Antibody substitutions against a Thermincola BFD domain protein

The target, a BFD (2Fe-2S)-binding domain protein from Thermincola: MAPENKLISNDNLCPVCGKQGAGVKNETVRHLVKDNLVESVGSDDYSLCMTEDCEVVYFKPDIVFYRHDLTVPVWFKNNANPRYICYCNRVTQEQIENAVINGNARTVKDVARLTGAMKNGQCLLNNPTGKCCGPVIQQIIDNALLQK

The starting antibody Fv: VH: EVQLQESGPSLVKPSQTLSLTCSVTGDSIYRFFFSWIRKFPGNKLEYMGYIGPDGRAYYHPSLKSRISITRDTSKNQYYLQLNSVTTEDTATYYCASRSGRVWGAGTTVTVSS VL: DIVLTQSPATLSVTPGDSVSLSCRASQSVGIKLHWYQQKSHESPRLLIKYASQLASGIPSRFSGSGSGTDFTLSINSVETEDFGMYFCQQSSSYTFTFGGGTKLEIK

Modelled complex:
């Protein structure tokens, strides 16, 4: 084993909840914070706090943006309303669940056809994670199918 | 843009408490992290500590027993208190953003009887 | 706490020379090592963040490398405005520390 080949607890730790954050691009943050905060974003990429009951969304060494600093609800945070999954087309978790339960959808393609999800998407700008919503849609499909 | 300005006494007697203020303009300190750093006469820097948006501060171990960093969001200021000063605390004191991107001009404090 | 040892203490060079400054940590800091320049009568200026990322507005003749415990700041073709003090600083632990500094001076 090579000595010291691991980084010391190299953390993008949320300054409030202490959990490690995920990387998120500057463009995502700039697009989603309220207009009066855009000048505070700067030019660096951010970390995203994924903790459901934490009010922090974006952070870096000097600054924090909270849920109330954003123009949209953050789908993975507690009590998000509406709970958008595809932000580009404003498709909610409830709409996806309904497509599965009442619309007989079984795949992400089915959900996209029935709800308009993922059509002409710009997830880098519109999703708070900056990532494609497809995997999350699949997870919702799978969970809804477990309900009979 | 965030701008920082230190203020406080330039002369403090040994055993007294050094109190400095950092006034912040250009944005609210509500969501930001700020630091106190000092430079000794021998060109040595010491990172004294920093304070975050939840009001929690973190201090250099050598100062932990006599340092306090606090803030007042209504005045858009944060503060340094250093108790029981000695001549070894003579330094130029800086306030800065935690990343070191933005700095005040510094204020020189001499501890002398 | 994490001690940062900088060497050499003083480095005398002629403008146009290329130089390297060393910073060694007493334990691994990963990439959470940053470099600052401080000229006489000025506040410190951030040069390099996270070992190798050039800070905004810093000339490309500056570069940083290293991870873990050994770090290097390089200046390719030193210019007259580059003379002054250079400090490394770690942000790996809750308590941040500076190195002792290297003075870059004209030969």
């Amino acid at each position: 084993m090579a000595p010291e080949n691991k980084l010391i607890s190299n953390d993008n730790l949320c300054p409030v909840c202490g959990k490690q954050g995920a990387g998120v691009k500057n463009e995502t943050v700039r697009h989603l914070v309220k207009d009066n905060l855009v000048e505070s974003v700067g030019s660096d990429d951010y970390s995203l706090c994924m903790t459901e009951d934490c009010e922090v969304v974006y952070f870096k060494p000097d600054i924090v943006f909270y849920r109330h600093d954003l123009t949209v609800p953050v789908w993975f945070k507690n009590n998000a309303n509406p709970r958008y999954i595809c932000y580009c087309n404003r498709v909610t978790q409830e709409q996806i669940e309904n497509a599965v339960i009442n619309g007989n959808a079984r795949t992400v393609k089915d959900v996209a056809r029935l709800t308009g999800a993922m059509k002409n998407g710009q997830c880098l700008l519109n999703n708070p994670t900056g990532k494609c919503c497809g995997p999350v849609i699949q997870q919702i499909i799978d969970n809804a199918l477990l309900q009979k | 843009e965030v701008q920082l300005q230190e203020s406080g006494p330039s002369l403090v007697k040994p055993s007294q408490t050094l109190s400095l203020t950092c006034s912040v303009t250009g944005d609210s300190i509500y969501r930001f992290f700020f630091s106190w750093i000092r430079k000794f006469p021998g060109n040595k820097l010491e990172y004294m500590g920093y304070i975050g948006p939840d009001g929690r501060a973190y201090y250099h171990p050598s100062l932990k027993s006599r340092i306090s960093i606090t803030r007042d969001t209504s005045k858009n200021q944060y503060y340094l208190q250093l108790n029981s000063v000695t001549t070894e605390d003579t330094a130029t004191y800086y306030c800065a953003s935690r990343s070191g991107r933005v700095w005040g001009a510094g204020t020189t404090v001499t501890v002398s009887s | 706490d994490i001690v940062l040892t900088q060497s050499p203490a003083t480095l005398s060079v002629t403008p146009g020379d290329s130089v390297s400054l060393s910073c060694r940590a007493s334990q691994s800091v990963g990439i959470k090592l940053h470099w600052y320049q401080q000229k006489s009568h000025e506040s410190p200026r951030l040069l390099i963040k996270y070992a190798s990322q050039l800070a905004s507005g810093i000339p490309s003749r500056f570069s940083g490398s290293g991870s873990g415990t050994d770090f290097t700041l390089s200046i390719n073709s030193v210019e007259t405005e580059d003379f002054g003090m250079y400090f490394c600083q770690q942000s790996s632990s809750y308590t941040f520390t500076f190195g002792g500094g290297t003075k870059l001076e004209i030969k």

Residues are numbered sequentially along each chain, not by an antibody convention. The site centers on target residues Pro61 to Tyr66, a loop running into a strand. Heavy-chain CDR-H1 lies along this stretch, and CDR-H3 meets the acidic Asp62. The light chain reaches target Leu7, Asp11 and Asp44. None of these antibodies has been made or tested, so every structure and outcome is a prediction.

What is the impact on binding of tryptophan in place of heavy-chain Arg98, with glycine in place of heavy-chain Ser99?

Result: Predicted binding strength falls sharply. In the starting design, Arg98 rests against target Pro61 and hydrogen-bonds to its backbone, and both CDR-H3 residues bond to target Asp62. The mutant cannot be placed reliably. A bulky ring and a missing hydroxyl could each disrupt this polar cluster.

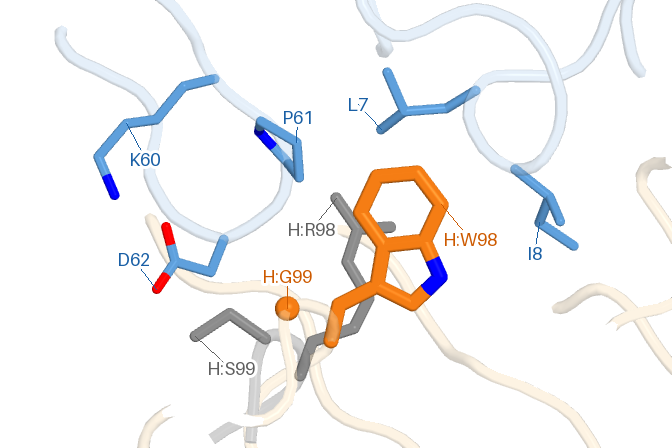
Heavy-chain Trp98 and Gly99 near target Pro61 and Asp62, with old side chains gray, new ones orange and target residues blue. Here and below, any dashes link polar atoms that lie close in one sampled model; the description keeps to bonds found in a majority of the models.

Does isoleucine in place of heavy-chain Arg31, with tyrosine in place of light-chain Ser28, raise binding?

Result: It doesn't; it lowers predicted binding. Arg31 lies against target Leu37, Ile63, Val64 and Phe65, hydrogen-bonds to the Val64 backbone and forms a salt bridge with Asp69. Ser28 has no lasting contact. No dependable pose emerges. Isoleucine lacks arginine's reach and charge, though the tyrosine may also contribute.

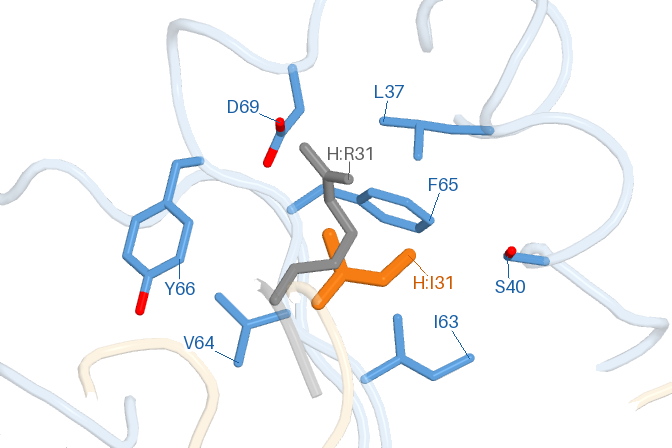
Heavy-chain Ile31 near target Leu37, Ile63, Phe65 and Asp69.

Would serine in place of heavy-chain Arg31 help or hurt?

Result: Hurt, by prediction. The pose is again uncertain, and this time position 31 alone is responsible. Serine is probably too short to cover the target's hydrophobic patch or reach Asp69.

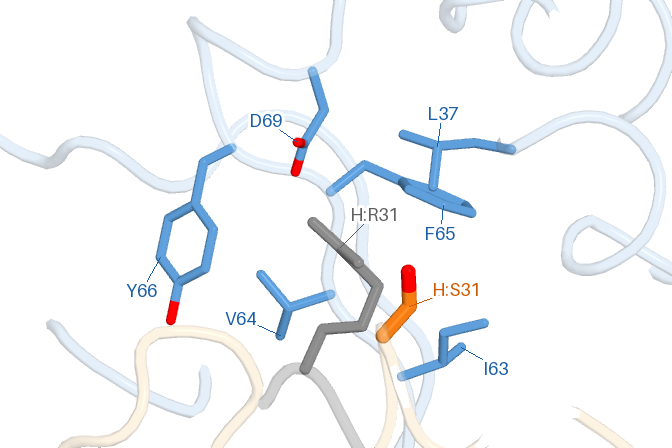
Heavy-chain Ser31 near target Leu37, Phe65 and Asp69.

Is the effect of histidine in place of heavy-chain Tyr30, with lysine in place of heavy-chain Arg31, positive, negative or null?

Result: Negative for predicted affinity. Tyr30 normally leans on target Tyr66 and His68, but this mutant has no settled pose. Lysine keeps the charge while lacking arginine's flat, hydrogen-bonding guanidinium group. Charge alone may be insufficient, although the histidine confounds that reading.

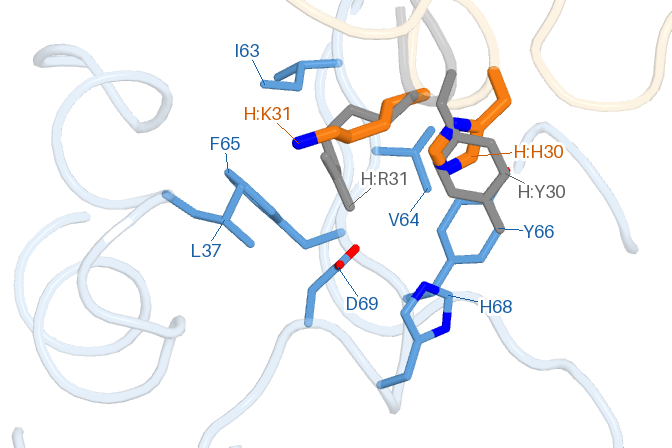
Heavy-chain His30 and Lys31 near target Tyr66, His68 and Asp69.

Does tyrosine in place of heavy-chain Phe32 bring about stronger binding?

Result: Yes, stronger binding is predicted, and this becomes the best design so far. Both rings sit against target Ile63. The added hydroxyl has no evident target partner, so the contacts leave the gain unexplained.

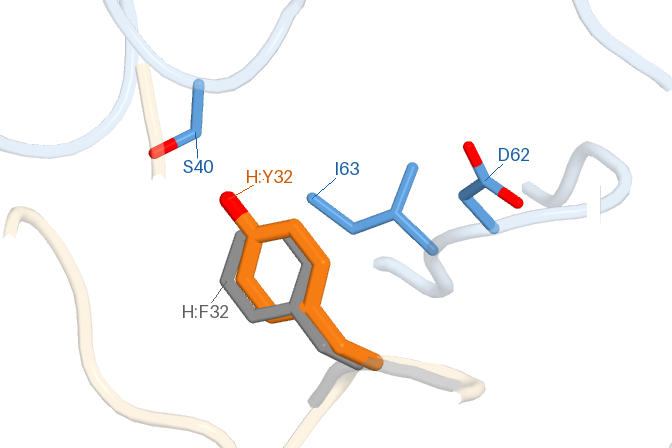
Heavy-chain Tyr32 near target Ser40, Asp62 and Ile63.

Does a mutant with isoleucine in place of heavy-chain Tyr32 and glycine in place of heavy-chain Ser97 outperform the best design so far?

Result: No, its predicted binding is far weaker. The substitutions remove the ring against target Ile63 and the serine that hydrogen-bonds to Asp62, and no reliable pose remains. Either loss could be responsible.

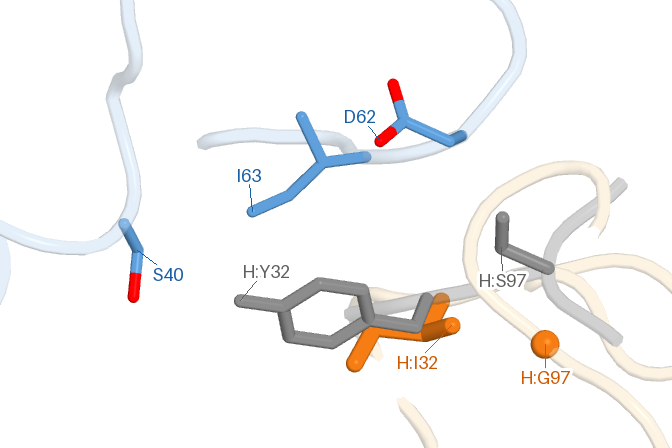
Heavy-chain Ile32 and Gly97 near target Asp62 and Ile63.

How do asparagine in place of heavy-chain Asp54 and valine in place of light-chain Ser93 affect binding?

Result: Predicted binding strength increases, and both are carried forward. In CDR-H2, Asp54 only grazes target Pro15, and Asn54 has no consistent contact. In CDR-L3, Val93 meets target Leu7 where serine had no stable partner, and light-chain Ser91 and Ser92 gain backbone hydrogen bonds to target Ser9. A closer light-chain fit or the removal of a negative charge may help, but the two are not separated.

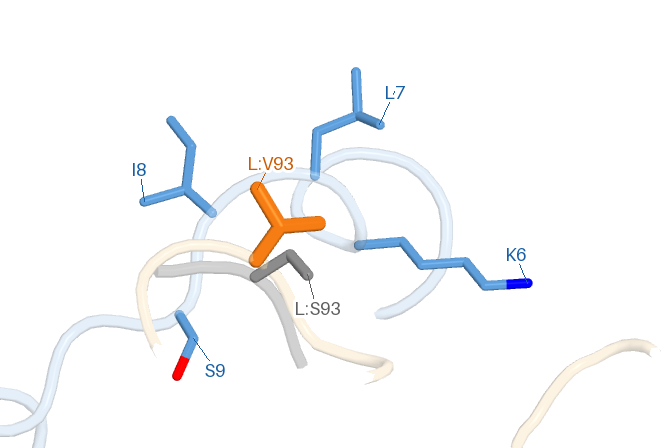
Light-chain Val93 near target Leu7, Ile8 and Ser9, with the old binder laid onto the new pose.

Does leucine in place of heavy-chain Phe33 raise binding?

Result: It doesn't; predicted binding is about flat, so Phe33 stays. Leucine keeps the packing on target Pro15 and Asp62 and the backbone bond to Asp62, while trading Val64 for Ile63. Elsewhere, heavy-chain Pro53 and Asn54 gain packing, heavy-chain Arg98 shifts a bond from target Pro61 to Asn10, and light-chain Ser91 loses its bond. An aromatic ring seems dispensable here.

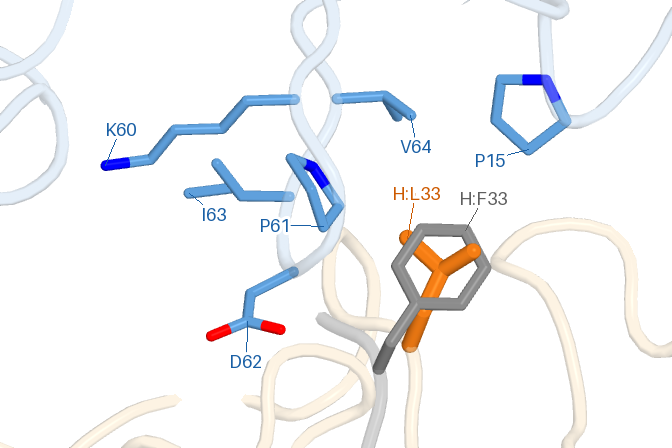
Heavy-chain Leu33 near target Pro15, Asp62, Ile63 and Val64.

Would serine in place of heavy-chain Arg98, with leucine in place of light-chain Val93, help or hurt?

Result: Hurt, and the predicted loss is large. Ser98 lets go of target Pro61 and Asp62, and heavy-chain Ser97 and Ser99 each lose a bond to Asp62. Leu93 contacts target Ile8 instead of Leu7. New bonds from heavy-chain Tyr30 do not compensate. The loosened CDR-H3 is the likelier cause, though the leucine is not tested alone.

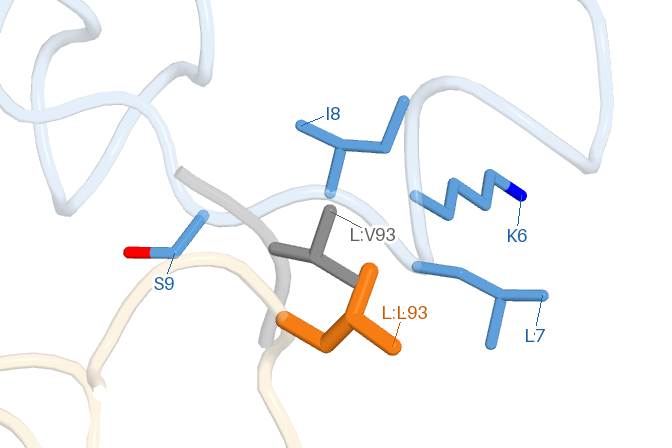
Light-chain Leu93 near target Leu7, Ile8 and Ser9.

Is the combined effect of leucine in place of heavy-chain Phe33, serine in place of heavy-chain Arg101 and glycine in place of light-chain Ser92 positive, negative or null?

Result: Positive for predicted affinity, and all three enter the best design so far. Leu33 again trades target Val64 for Ile63. Ser101 hydrogen-bonds to target Asp62, which Arg101 only brushed, while light-chain positions 91 and 92 give up their bonds to target Ser9. Leu33 alone was neutral, so the gain probably needs at least one of the other substitutions. The new hydroxyl at Asp62 is a plausible source.

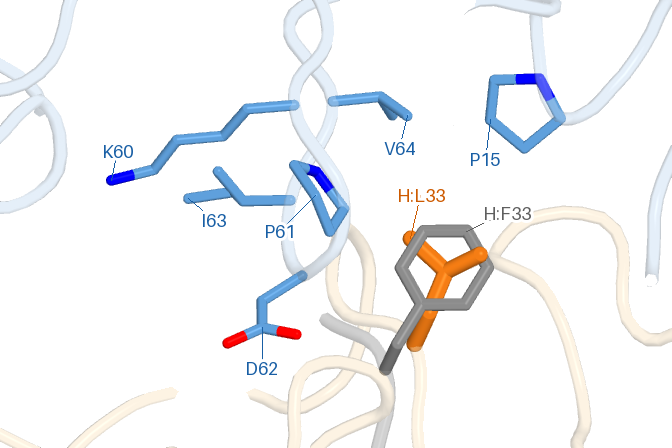
Heavy-chain Leu33 near target Pro15, Asp62 and Ile63.

Do tyrosine in place of heavy-chain Pro53, asparagine in place of heavy-chain Tyr59 and leucine in place of light-chain Tyr94 bring about stronger binding?

Result: No, predicted binding weakens greatly. Pro53 normally sits against target Val64, Tyr59 has no regular contact, and Tyr94 rests on target Ile8 with a backbone bond to Ser9. The mutant yields no trustworthy pose. Replacing a compact, rigid proline with a large ring may crowd the site, but that substitution is not isolated.

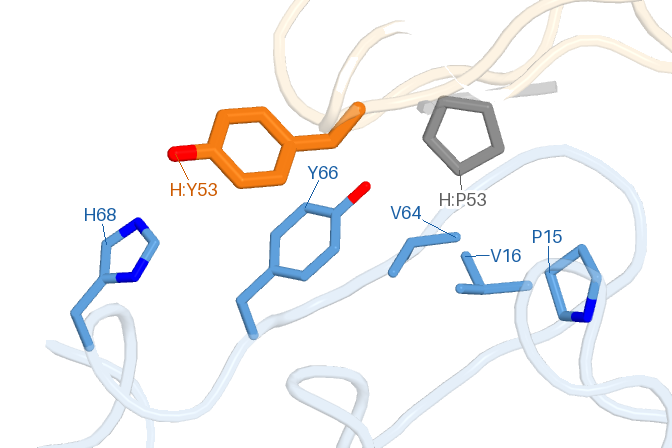
Heavy-chain Tyr53 near target Pro15, Val16 and Val64.

Does isoleucine in place of heavy-chain Tyr30 outperform the best design so far?

Result: No, they are predicted to bind about alike, and Tyr30 stays. Packing on target Tyr66 and His68 gives way to a backbone hydrogen bond to Tyr66, and heavy-chain Arg31 loses its packing on Val64. The ring at position 30 appears replaceable.

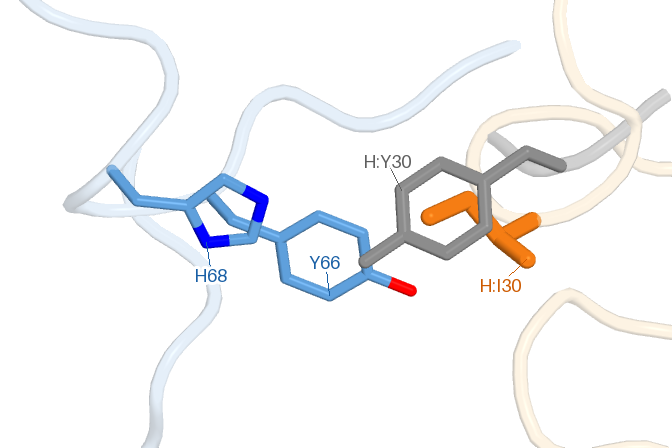
Heavy-chain Ile30 near target Tyr66 and His68.

What is the impact of phenylalanine in place of light-chain Tyr94?

Result: Predicted binding strength is essentially unaffected, and Tyr94 is kept. Phenylalanine only skims target Leu7 and Ser9, losing the Ile8 packing and the backbone bond to Ser9. Those contacts apparently contribute little.

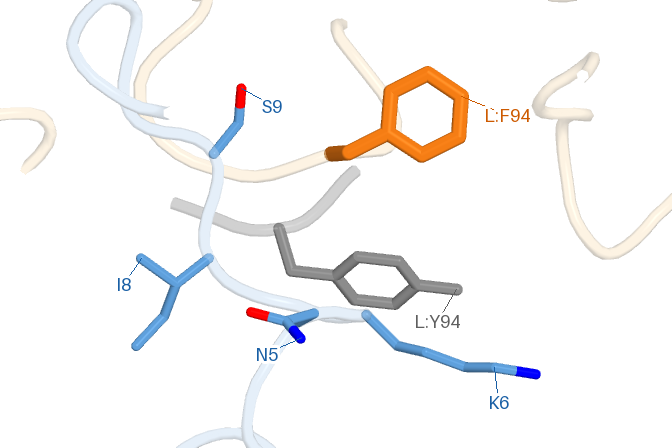
Light-chain Phe94 near target Ile8 and Ser9.

Does leucine in place of light-chain Tyr94 raise binding on its own?

Result: It doesn't; predicted binding is roughly flat, and the tyrosine remains. Leu94 exchanges the Ile8 packing and Ser9 bond for a backbone bond to target Leu7 and packing on Ser9. This tolerance suggests that the earlier loss involving Leu94 depended on the heavy-chain substitutions at 53 or 59.

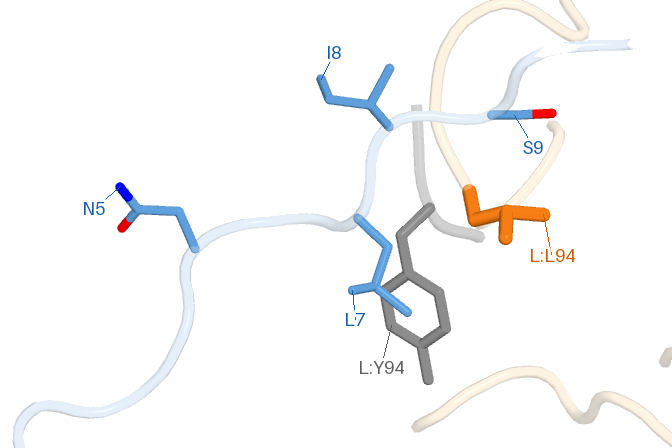
Light-chain Leu94 near target Leu7, Ile8 and Ser9.

Would glutamine in place of heavy-chain Arg98 help or hurt?

Result: Hurt, according to the prediction. Glutamine keeps the packing on target Pro61 and the backbone bond to Asp62, but loses the hydrogen bond to the Pro61 backbone. Light-chain Val93 regains contact with target Leu7 without making up the difference. Arginine's longer, charged side chain seems better suited to this loop.

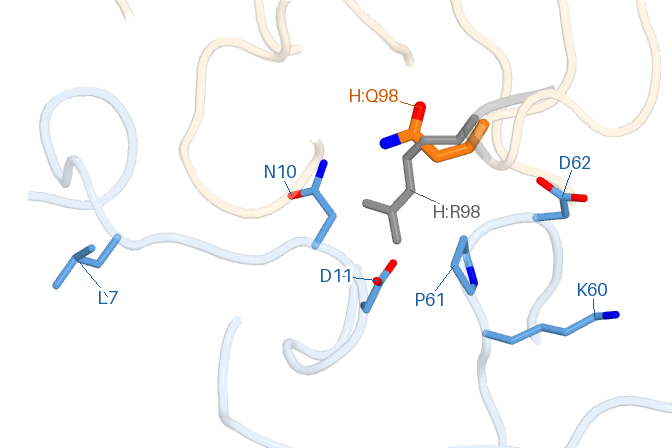
Heavy-chain Gln98 near target Asn10, Pro61 and Asp62.

Is the effect of arginine in place of heavy-chain Tyr30 positive, negative or null?

Result: About null for predicted affinity, so Tyr30 is retained. Like isoleucine, arginine replaces the packing on target Tyr66 and His68 with a backbone bond to Tyr66. Such a bond needs no particular side chain, which may explain why dissimilar residues fare alike.

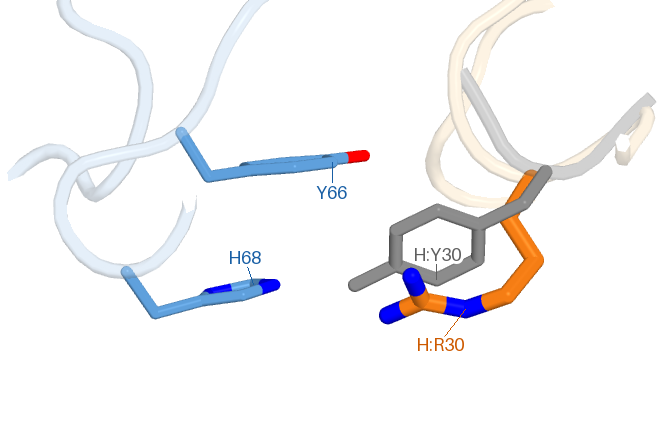
Heavy-chain Arg30 near target Tyr66 and His68.

Does serine in place of light-chain Val93 bring about stronger binding?

Result: No; predicted binding roughly matches the best design so far, which keeps Val93. In this design valine only grazes target Ser9, and serine likewise brushes Ser9 and Asn10. Valine's benefit, if it had one earlier, is not evident here.

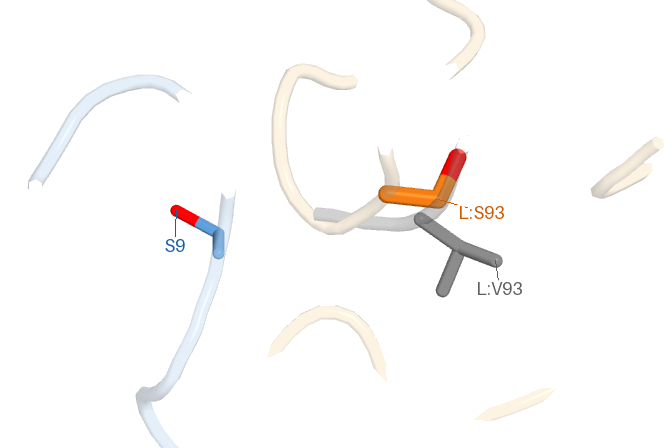
Light-chain Ser93 near target Ser9.

The best design overall carries heavy-chain Tyr32, Leu33, Asn54 and Ser101 and light-chain Gly92 and Val93. It is predicted to bind far better than the start, with moderate confidence in the modelled interface.

Its sequence: VH: EVQLQESGPSLVKPSQTLSLTCSVTGDSIYRYLFSWIRKFPGNKLEYMGYIGPNGRAYYHPSLKSRISITRDTSKNQYYLQLNSVTTEDTATYYCASRSGSVWGAGTTVTVSS VL: DIVLTQSPATLSVTPGDSVSLSCRASQSVGIKLHWYQQKSHESPRLLIKYASQLASGIPSRFSGSGSGTDFTLSINSVETEDFGMYFCQQSGVYTFTFGGGTKLEIK

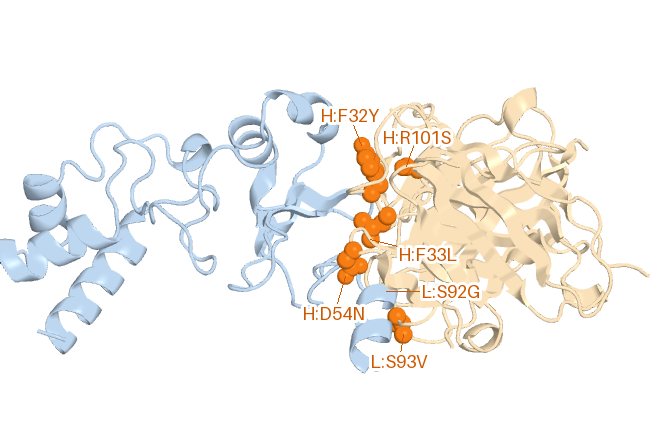
The whole final complex, with the target pale blue, the binder pale orange and side chains that differ from the start as orange spheres.

The predictions favor a heavy chain anchored on the target's Pro61 to Phe65 stretch. Arginine suits heavy-chain position 31, where it spans a hydrophobic patch and reaches target Asp69, and position 98, where it holds the Pro61 backbone. Target Asp62 appears to want small hydrogen-bond donors, supplied by heavy-chain serines 97, 99 and 101, though none is tested alone. Tyrosine is favored over phenylalanine at heavy-chain 32, against target Ile63, while either leucine or phenylalanine serves at 33.

Heavy-chain 30 and light-chain 93 and 94 tolerate varied side chains with little predicted change. The predictions argue against replacing either anchoring arginine and, less certainly because other substitutions came along, against glycine at heavy-chain 97 or 99, isoleucine at 32 or a bulky ring at 53.